User: The target is the Activator of Hsp90 ATPase 1 family protein from Mesorhizobium.

Target sequence: MSESAAPITKTVVIGAEPAKVWRILTTPEMIPQWMSDEELTVSLQGQAGGAIVMRGLLHGMPFENHGTIRTFEPGMSFAYSYWSTLSASRLADVPENHTVVSFDLAPADGGTLLTLTLSDFAEPAIRPHADLYWGPTLQILKAVCERA

Starting nanobody: QVQLVETGGGLVQPGGSLRLSCTASGFTLSDYDMRWVRQAPGKGLEWLSGIRGRSGVITYADSVKGRFTISRDNAKNTLYLQMNSLQPDDTAVYFCAALDSGMPFIQHPDPGYFYWGQGTQVTVSS

Here is the predicted structure of the unmutated complex.
Amino acid sequence: MSESAAPITKTVVIGAEPAKVWRILTTPEMIPQWMSDEELTVSLQGQAGGAIVMRGLLHGMPFENHGTIRTFEPGMSFAYSYWSTLSASRLADVPENHTVVSFDLAPADGGTLLTLTLSDFAEPAIRPHADLYWGPTLQILKAVCERA
Amino acid sequence: QVQLVETGGGLVQPGGSLRLSCTASGFTLSDYDMRWVRQAPGKGLEWLSGIRGRSGVITYADSVKGRFTISRDNAKNTLYLQMNSLQPDDTAVYFCAALDSGMPFIQHPDPGYFYWGQGTQVTVSS
Repeated sequence: MSESAAPITKTVVIGAEPAKVWRILTTPEMIPQWMSDEELTVSLQGQAGGAIVMRGLLHGMPFENHGTIRTFEPGMSFAYSYWSTLSASRLADVPENHTVVSFDLAPADGGTLLTLTLSDFAEPAIRPHADLYWGPTLQILKAVCERA
Repeated sequence: QVQLVETGGGLVQPGGSLRLSCTASGFTLSDYDMRWVRQAPGKGLEWLSGIRGRSGVITYADSVKGRFTISRDNAKNTLYLQMNSLQPDDTAVYFCAALDSGMPFIQHPDPGYFYWGQGTQVTVSS
């Protein structure tokens, strides 16, 4: 129970400077390039307390992930909490059911150390889904940063 | 109904190779982001490799880059993992998993968004 609710931390070293990694992480038009193969649109009010909304299609059916930016420190830290309309049948849209995604950037030899932290899983079963999603997704983010 | 079945595990000597297969039924494999994951004795889950459903973009964990190759045959609805240069530390139960490719992050654990196989044992020992 407590181990299955614990935060997940993942790191990746990206061969691009922190300013470039920041731009790719936080520019709404860039996020779909690494986050999803399917249609995805993102709106983001880049400040603590600002809204963040991701809209897409799941096999032709619309969904929306929406939430609130918790941290927005250019070049250093970006975090948000969110809830998905796909969870509506099981989880009410209330703060205790939001999942937190946090990115921290630090300079590293020839690039950027990116640390992803995932936390506040409303149910234990969410944690392995998050773990499996973000493993490959961070490698794609790295590749986009290193090419663009 | 929906099912993922892994095959191809077994006992192999260090330096050896194995090819794992994962056959999907009840859904179209290319609609899903597919991945290989393992669990060594007494350890947590370790993501190894993935292939995105529609784009086919392939990723690897650093621990297996250059030794493992993920591929799929959409006509057979089957995912593969070719594992070369196996070492005792590769001993684990290997699972395939499917995440719905339309989701940047799945909060909901309901069937239809996320599937696991039952796993296949790989043992590397002399």

Expert: Every structure and binding outcome discussed here comes from computational prediction rather than measurement.

User: What does p.His108Val/p.Tyr113Leu, in the binder's CDR3, do?

Expert: Predicted binding is essentially unchanged, so the starting design remains the baseline. Val108 trades histidine's contacts with target Leu86 and Ser87 for Arg90, Leu91 and Ile126, while binder Asp110 loses its salt bridge to target Arg90. These changes may cancel out. Position 113 only grazes the target either way.

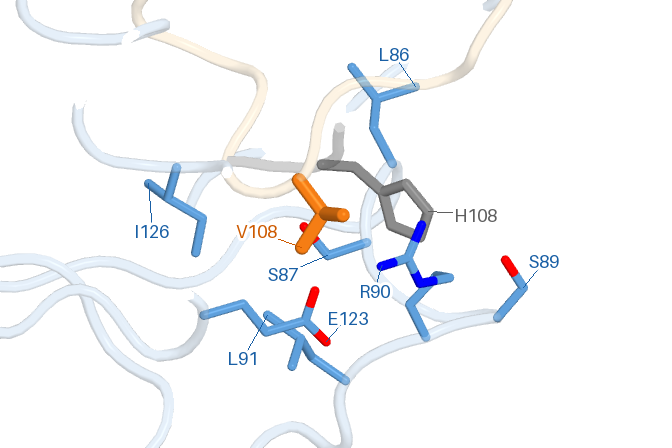
Mutation p.His108Val near target Leu86, Arg90 and Ile126, with the old side chain gray, the new one orange and target residues blue. Dashes in these pictures mark polar contacts in a single prediction; the text follows the consensus of the predictions, so the two can differ.

User: And p.Asp100Pro/p.Phe105Leu, in the same loop?

Expert: Computed binding holds level, and the baseline stays. Pro100 replaces a hydrogen bond to target His59 with packing against Leu58 and His59. Leu105 keeps target Tyr82 and adds Met54 and Trp134, possibly compensating.

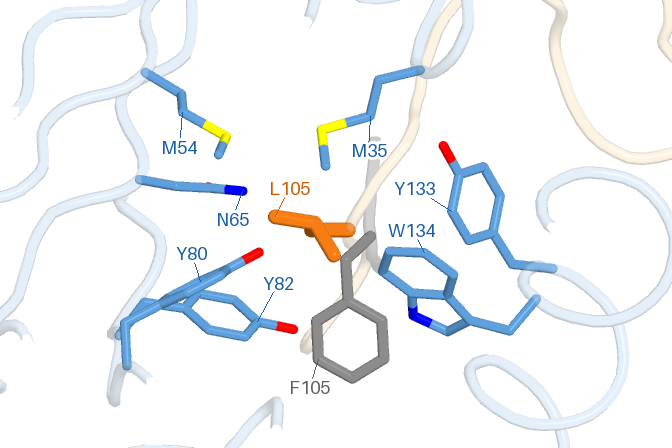
Mutation p.Phe105Leu with target Met54, Tyr82 and Trp134.

User: What about p.Asp31Asn/p.Arg52Lys, in CDR1 and CDR2?

Expert: This variant is predicted to bind more weakly. Lys52 still touches target Asp37 but lacks arginine's salt bridge, suggesting that positive charge alone is insufficient. Position 31 hardly meets the target, though its effect is not isolated.

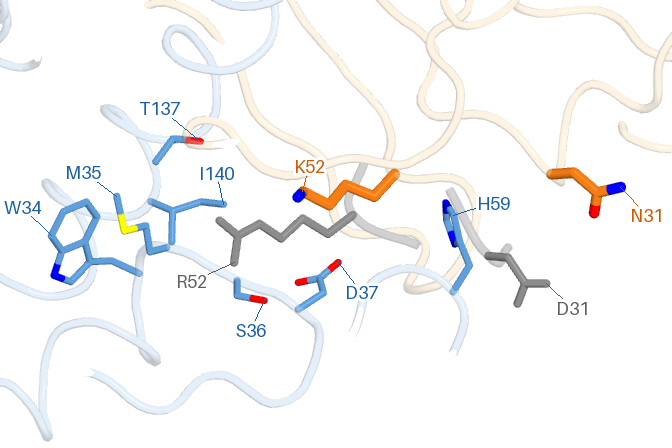
Mutations p.Asp31Asn/p.Arg52Lys with target Asp37, His59 and Ile140.

User: How does p.Leu99Trp/p.Gly102Arg in CDR3 fare?

Expert: Computed binding goes down. Leu99 rests against target Leu132 and Tyr133, whereas tryptophan keeps only Leu132. Arg102 gains a hydrogen bond to target His59, but binder Asp110 loses its salt bridge. The added bulk may displace the loop.

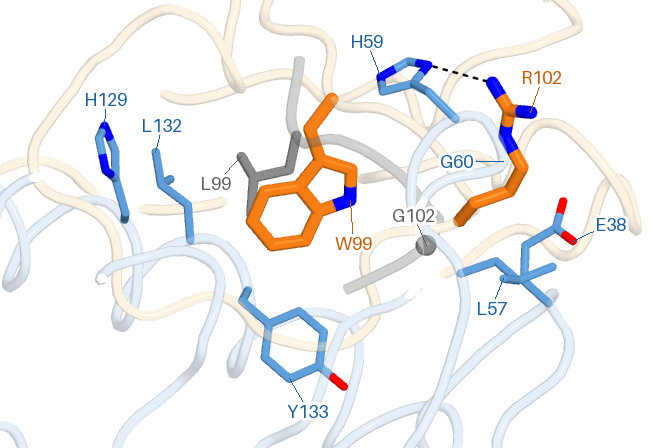
Mutations p.Leu99Trp/p.Gly102Arg with target His59, Leu132 and Tyr133.

User: And p.Met103Pro alone, also in CDR3?

Expert: Predicted binding is about the same, and the mutation is not kept. Methionine touches target Leu58 and Phe63, while proline retains only Phe63, so the Leu58 contact seems dispensable.

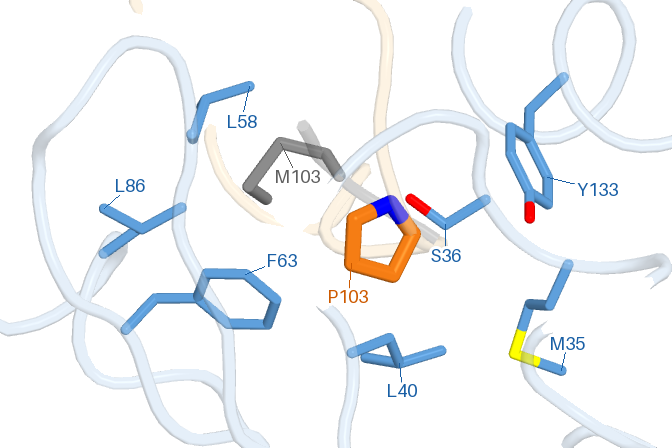
Mutation p.Met103Pro with target Leu58 and Phe63.

User: What happens with p.Asp31Ser/p.Leu99Phe?

Expert: The variant is predicted to bind more tightly and becomes the baseline. Phe99 keeps target Leu132 and Tyr133 and adds His129, so a phenyl ring may fit this partly aromatic patch better than leucine or the bulkier tryptophan. Ser31 only brushes target His59, but could share the credit.

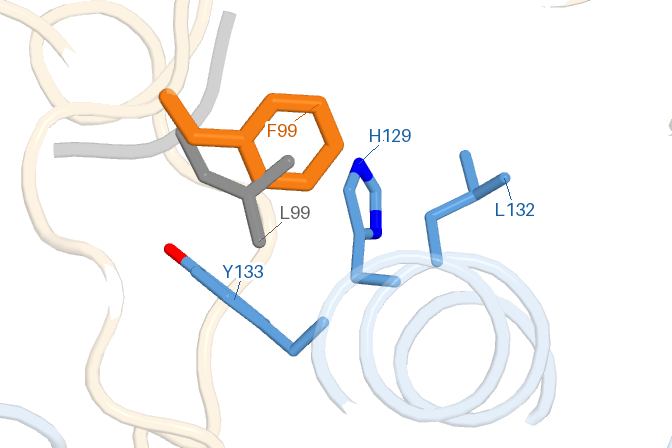
Mutation p.Leu99Phe with target His129, Leu132 and Tyr133.

User: What about p.Thr59Arg/p.Gln107Leu, in CDR2 and CDR3?

Expert: Predicted binding is far weaker, with no reliable placement of the binder. In the baseline, Thr59 lies against target Pro136, Gln139 and Ile140, and Gln107 hydrogen-bonds to target Thr99 and the backbone of Ser84 and Asn97. Leucine's side chain cannot make those bonds, and arginine may crowd its site.

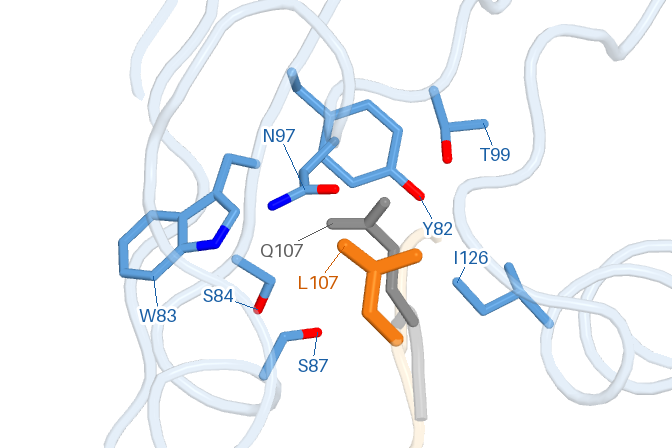
Mutation p.Gln107Leu with target Ser84, Asn97 and Thr99.

User: And p.Asp33Leu in CDR1?

Expert: Computed binding goes up, and Leu33 joins the baseline. Binder Asp33 sits near another negative charge, target Asp37. Leucine instead packs against target Asp37 and Tyr133, and the backbone of binder Gly53 gains a hydrogen bond to Asp37. Relieved repulsion and added packing probably both help.

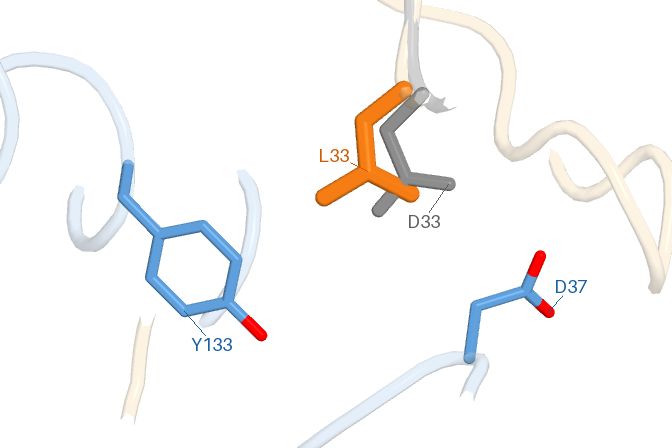
Mutation p.Asp33Leu with target Asp37 and Tyr133.

User: How about p.Arg35Leu/p.Phe99Asn, in CDR1 and CDR3?

Expert: The pair is expected to reduce affinity. Position 35 switches from target Pro136 to Leu132. Asn99 hydrogen-bonds to target His129 but gives up the ring's packing against His129, Leu132 and Tyr133, plausibly a poor exchange.

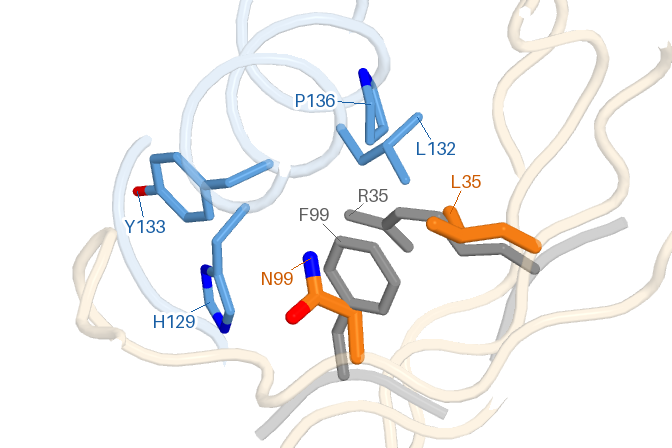
Mutations p.Arg35Leu/p.Phe99Asn with target His129, Leu132, Tyr133 and Pro136.

User: What does p.Phe105Leu/p.Gln107Asp do?

Expert: Computed binding drops sharply, and no trustworthy complex emerges. In this baseline, Phe105 nestles among target Ser36, Leu40, Met54, Phe63 and Asn65. Leu105 is tolerated in an earlier variant, so suspicion falls on Asp107, which is shorter than glutamine and lacks its hydrogen-bond donor. However, the surroundings of position 105 now differ, so either could be responsible.

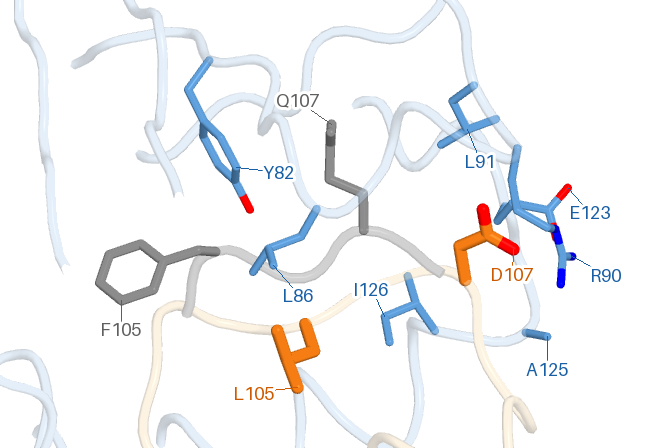
Variant p.Phe105Leu/p.Gln107Asp laid onto the earlier design's pose, with target Tyr82, Leu86 and Leu91.

User: And p.Ser101Pro/p.Phe105Arg, both in CDR3?

Expert: This variant is predicted to bind much more weakly, and its position on the target is uncertain. Proline cannot reproduce serine's hydrogen bonding with target Glu38, and arginine would bring a charge into the largely hydrophobic site of binder Phe105. Both are plausible causes.

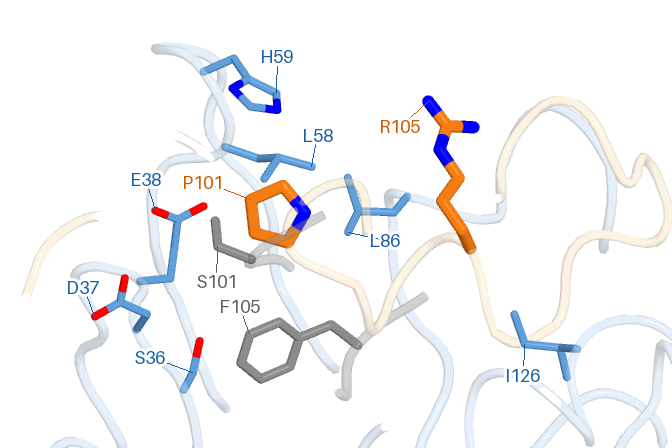
Variant p.Ser101Pro/p.Phe105Arg laid onto the earlier design's pose, with target Ser36, Glu38 and Leu58.

User: What about p.Asp100Asn/p.Phe105Met?

Expert: Predicted binding is much weaker. Asn100 removes a negative charge near target Glu38 and still bonds to His59. Met105 keeps target Phe63 and Asn65 but exchanges Ser36, Leu40 and Met54 for Met35. Binder Phe99 and Met103 also lose some packing, suggesting a wider disturbance of CDR3.

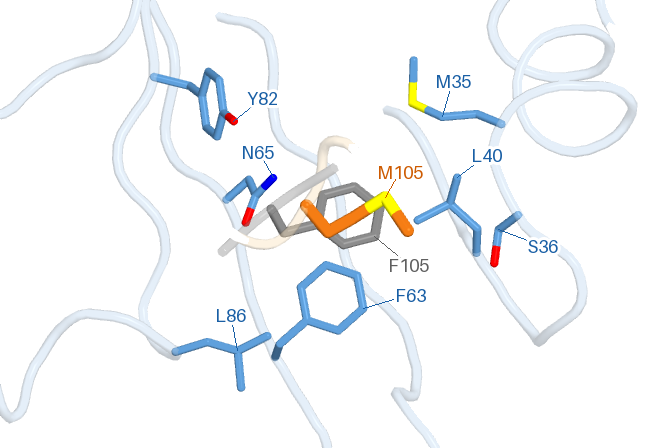
Mutation p.Phe105Met with target Met35, Leu40, Phe63 and Asn65.

User: What does p.Met103Pro do on the current baseline?

Expert: Here it is expected to reduce affinity greatly. Met103 now lies against target Ile126, His129, Ala130 and Tyr133, and proline abandons that helical surface for Phe63. The methionine's new role probably explains why a previously neutral mutation becomes costly.

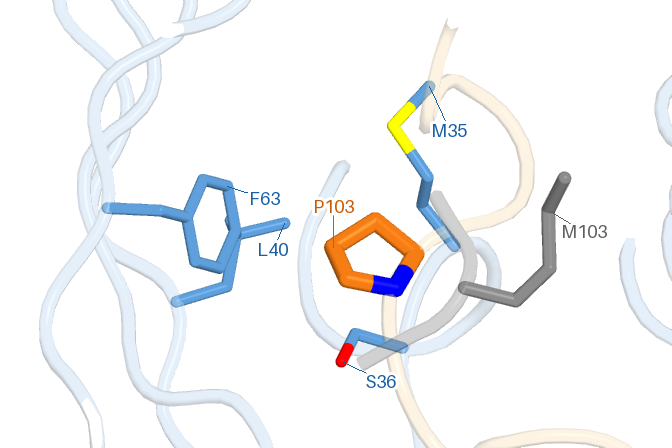
Mutation p.Met103Pro, with the old binder laid onto the new pose, beside target Met35, Leu40 and Phe63.

User: And p.Arg54Gly in CDR2?

Expert: Computed binding falls steeply, leaving no dependable docking arrangement. Arg54 packs against target Asp37 and shares hydrogen bonds with it. Glycine removes the side chain and may leave the loop too flexible to hold its backbone contacts.

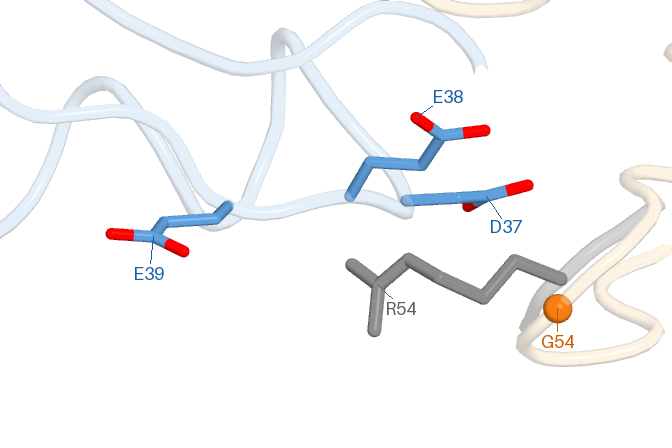
Mutation p.Arg54Gly with target Asp37, Glu38 and Glu39.

User: How does p.Phe105Tyr fare?

Expert: Predicted binding is far weaker. Tyrosine loses phenylalanine's packing and only skims target Asn65 and Tyr82, while binder Met103 loses target Ile126 and His129. The site apparently accommodates the extra hydroxyl poorly.

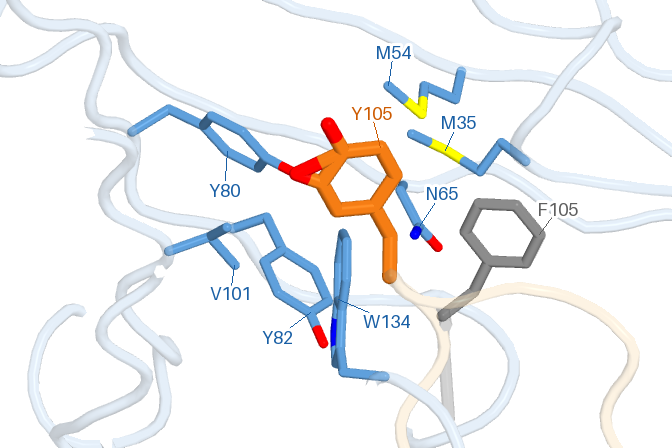
Mutation p.Phe105Tyr with target Met54, Asn65 and Tyr82.

User: What about p.Val57Ile/p.Gln107Asn, in CDR2 and CDR3?

Expert: The variant is predicted to bind more weakly. Position 57 touches target Ile140 either way. Asn107 keeps hydrogen bonds to target Ser84 and Thr99 but loses the bond to Asn97 and the packing against Trp83, perhaps because its amide has less reach.

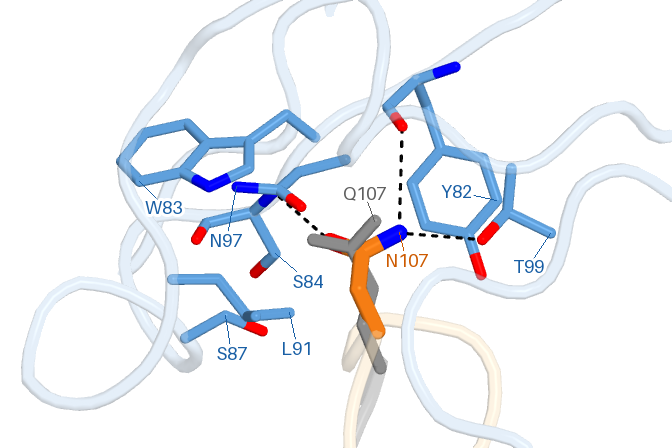
Mutation p.Gln107Asn with target Trp83, Ser84, Asn97 and Thr99.

User: And p.Gln107Thr/p.Phe114Pro in CDR3?

Expert: Computed binding goes down markedly, and the binder cannot be placed with confidence. Threonine is probably too short for glutamine's hydrogen-bond network, while proline removes a ring that rests on target Ile126 and His129. Their effects cannot be separated.

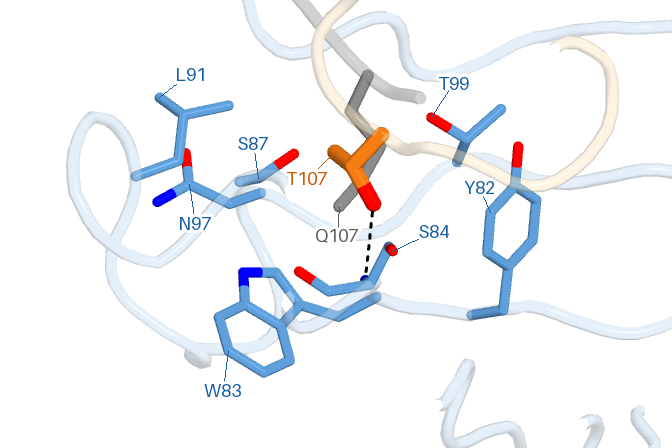
Mutation p.Gln107Thr with target Ser84, Asn97 and Thr99.

User: What happens with p.Arg54Lys/p.Pro109Phe, in CDR2 and CDR3?

Expert: The pair is expected to enhance affinity and enters the baseline. Lys54 keeps the packing and a backbone hydrogen bond with target Asp37 and adds a salt bridge to Glu38. Phe109 keeps target Ala125, swaps Ile126 for His129, and bonds through its backbone to Arg90 and Glu123, perhaps helped by the backbone NH that proline lacks. Either mutation may drive the gain.

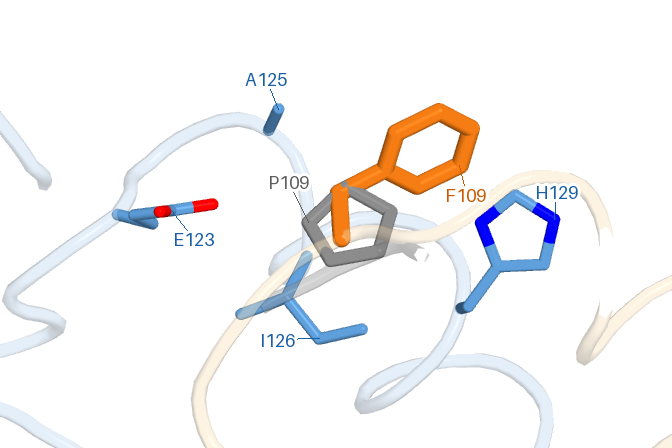
Mutation p.Pro109Phe with target Glu123, Ala125 and His129.

User: Which design is best overall?

Expert: The one carrying p.Asp31Ser/p.Asp33Leu/p.Arg54Lys/p.Leu99Phe/p.Pro109Phe. It is predicted to bind far more tightly than the start, with a confidently modelled interface.

Its sequence: QVQLVETGGGLVQPGGSLRLSCTASGFTLSSYLMRWVRQAPGKGLEWLSGIRGKSGVITYADSVKGRFTISRDNAKNTLYLQMNSLQPDDTAVYFCAAFDSGMPFIQHFDPGYFYWGQGTQVTVSS

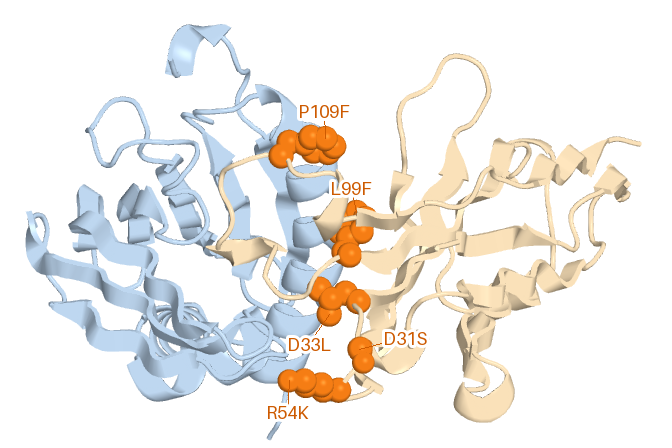
The whole final complex, with the target pale blue, the binder pale orange and side chains that differ from the start as orange spheres.

User: What does this target want from a binder?

Expert: Near the target's acidic Asp37 and Glu38, the predictions favor arginine at binder position 52, a long basic side chain at 54 and uncharged leucine at 33. Along the target's helical surface from Ala125 to Ile140, they favor hydrophobic packing from binder Phe99, Met103, Phe109 and Phe114, supported by framework Val37, Leu45, Trp47 and Trp116. They also favor binder Phe105 against target Leu40 and Phe63, and binder Gln107, whose amide reaches target Ser84, Asn97 and Thr99.

Single mutations argue against aspartate at binder position 33, glycine at 54, tyrosine at 105 and, once Met103 meets the helix, proline at 103. With less certainty, because the evidence comes from pairs, the predictions disfavor lysine at 52, tryptophan or asparagine at 99, arginine or methionine at 105, and every tested replacement of Gln107.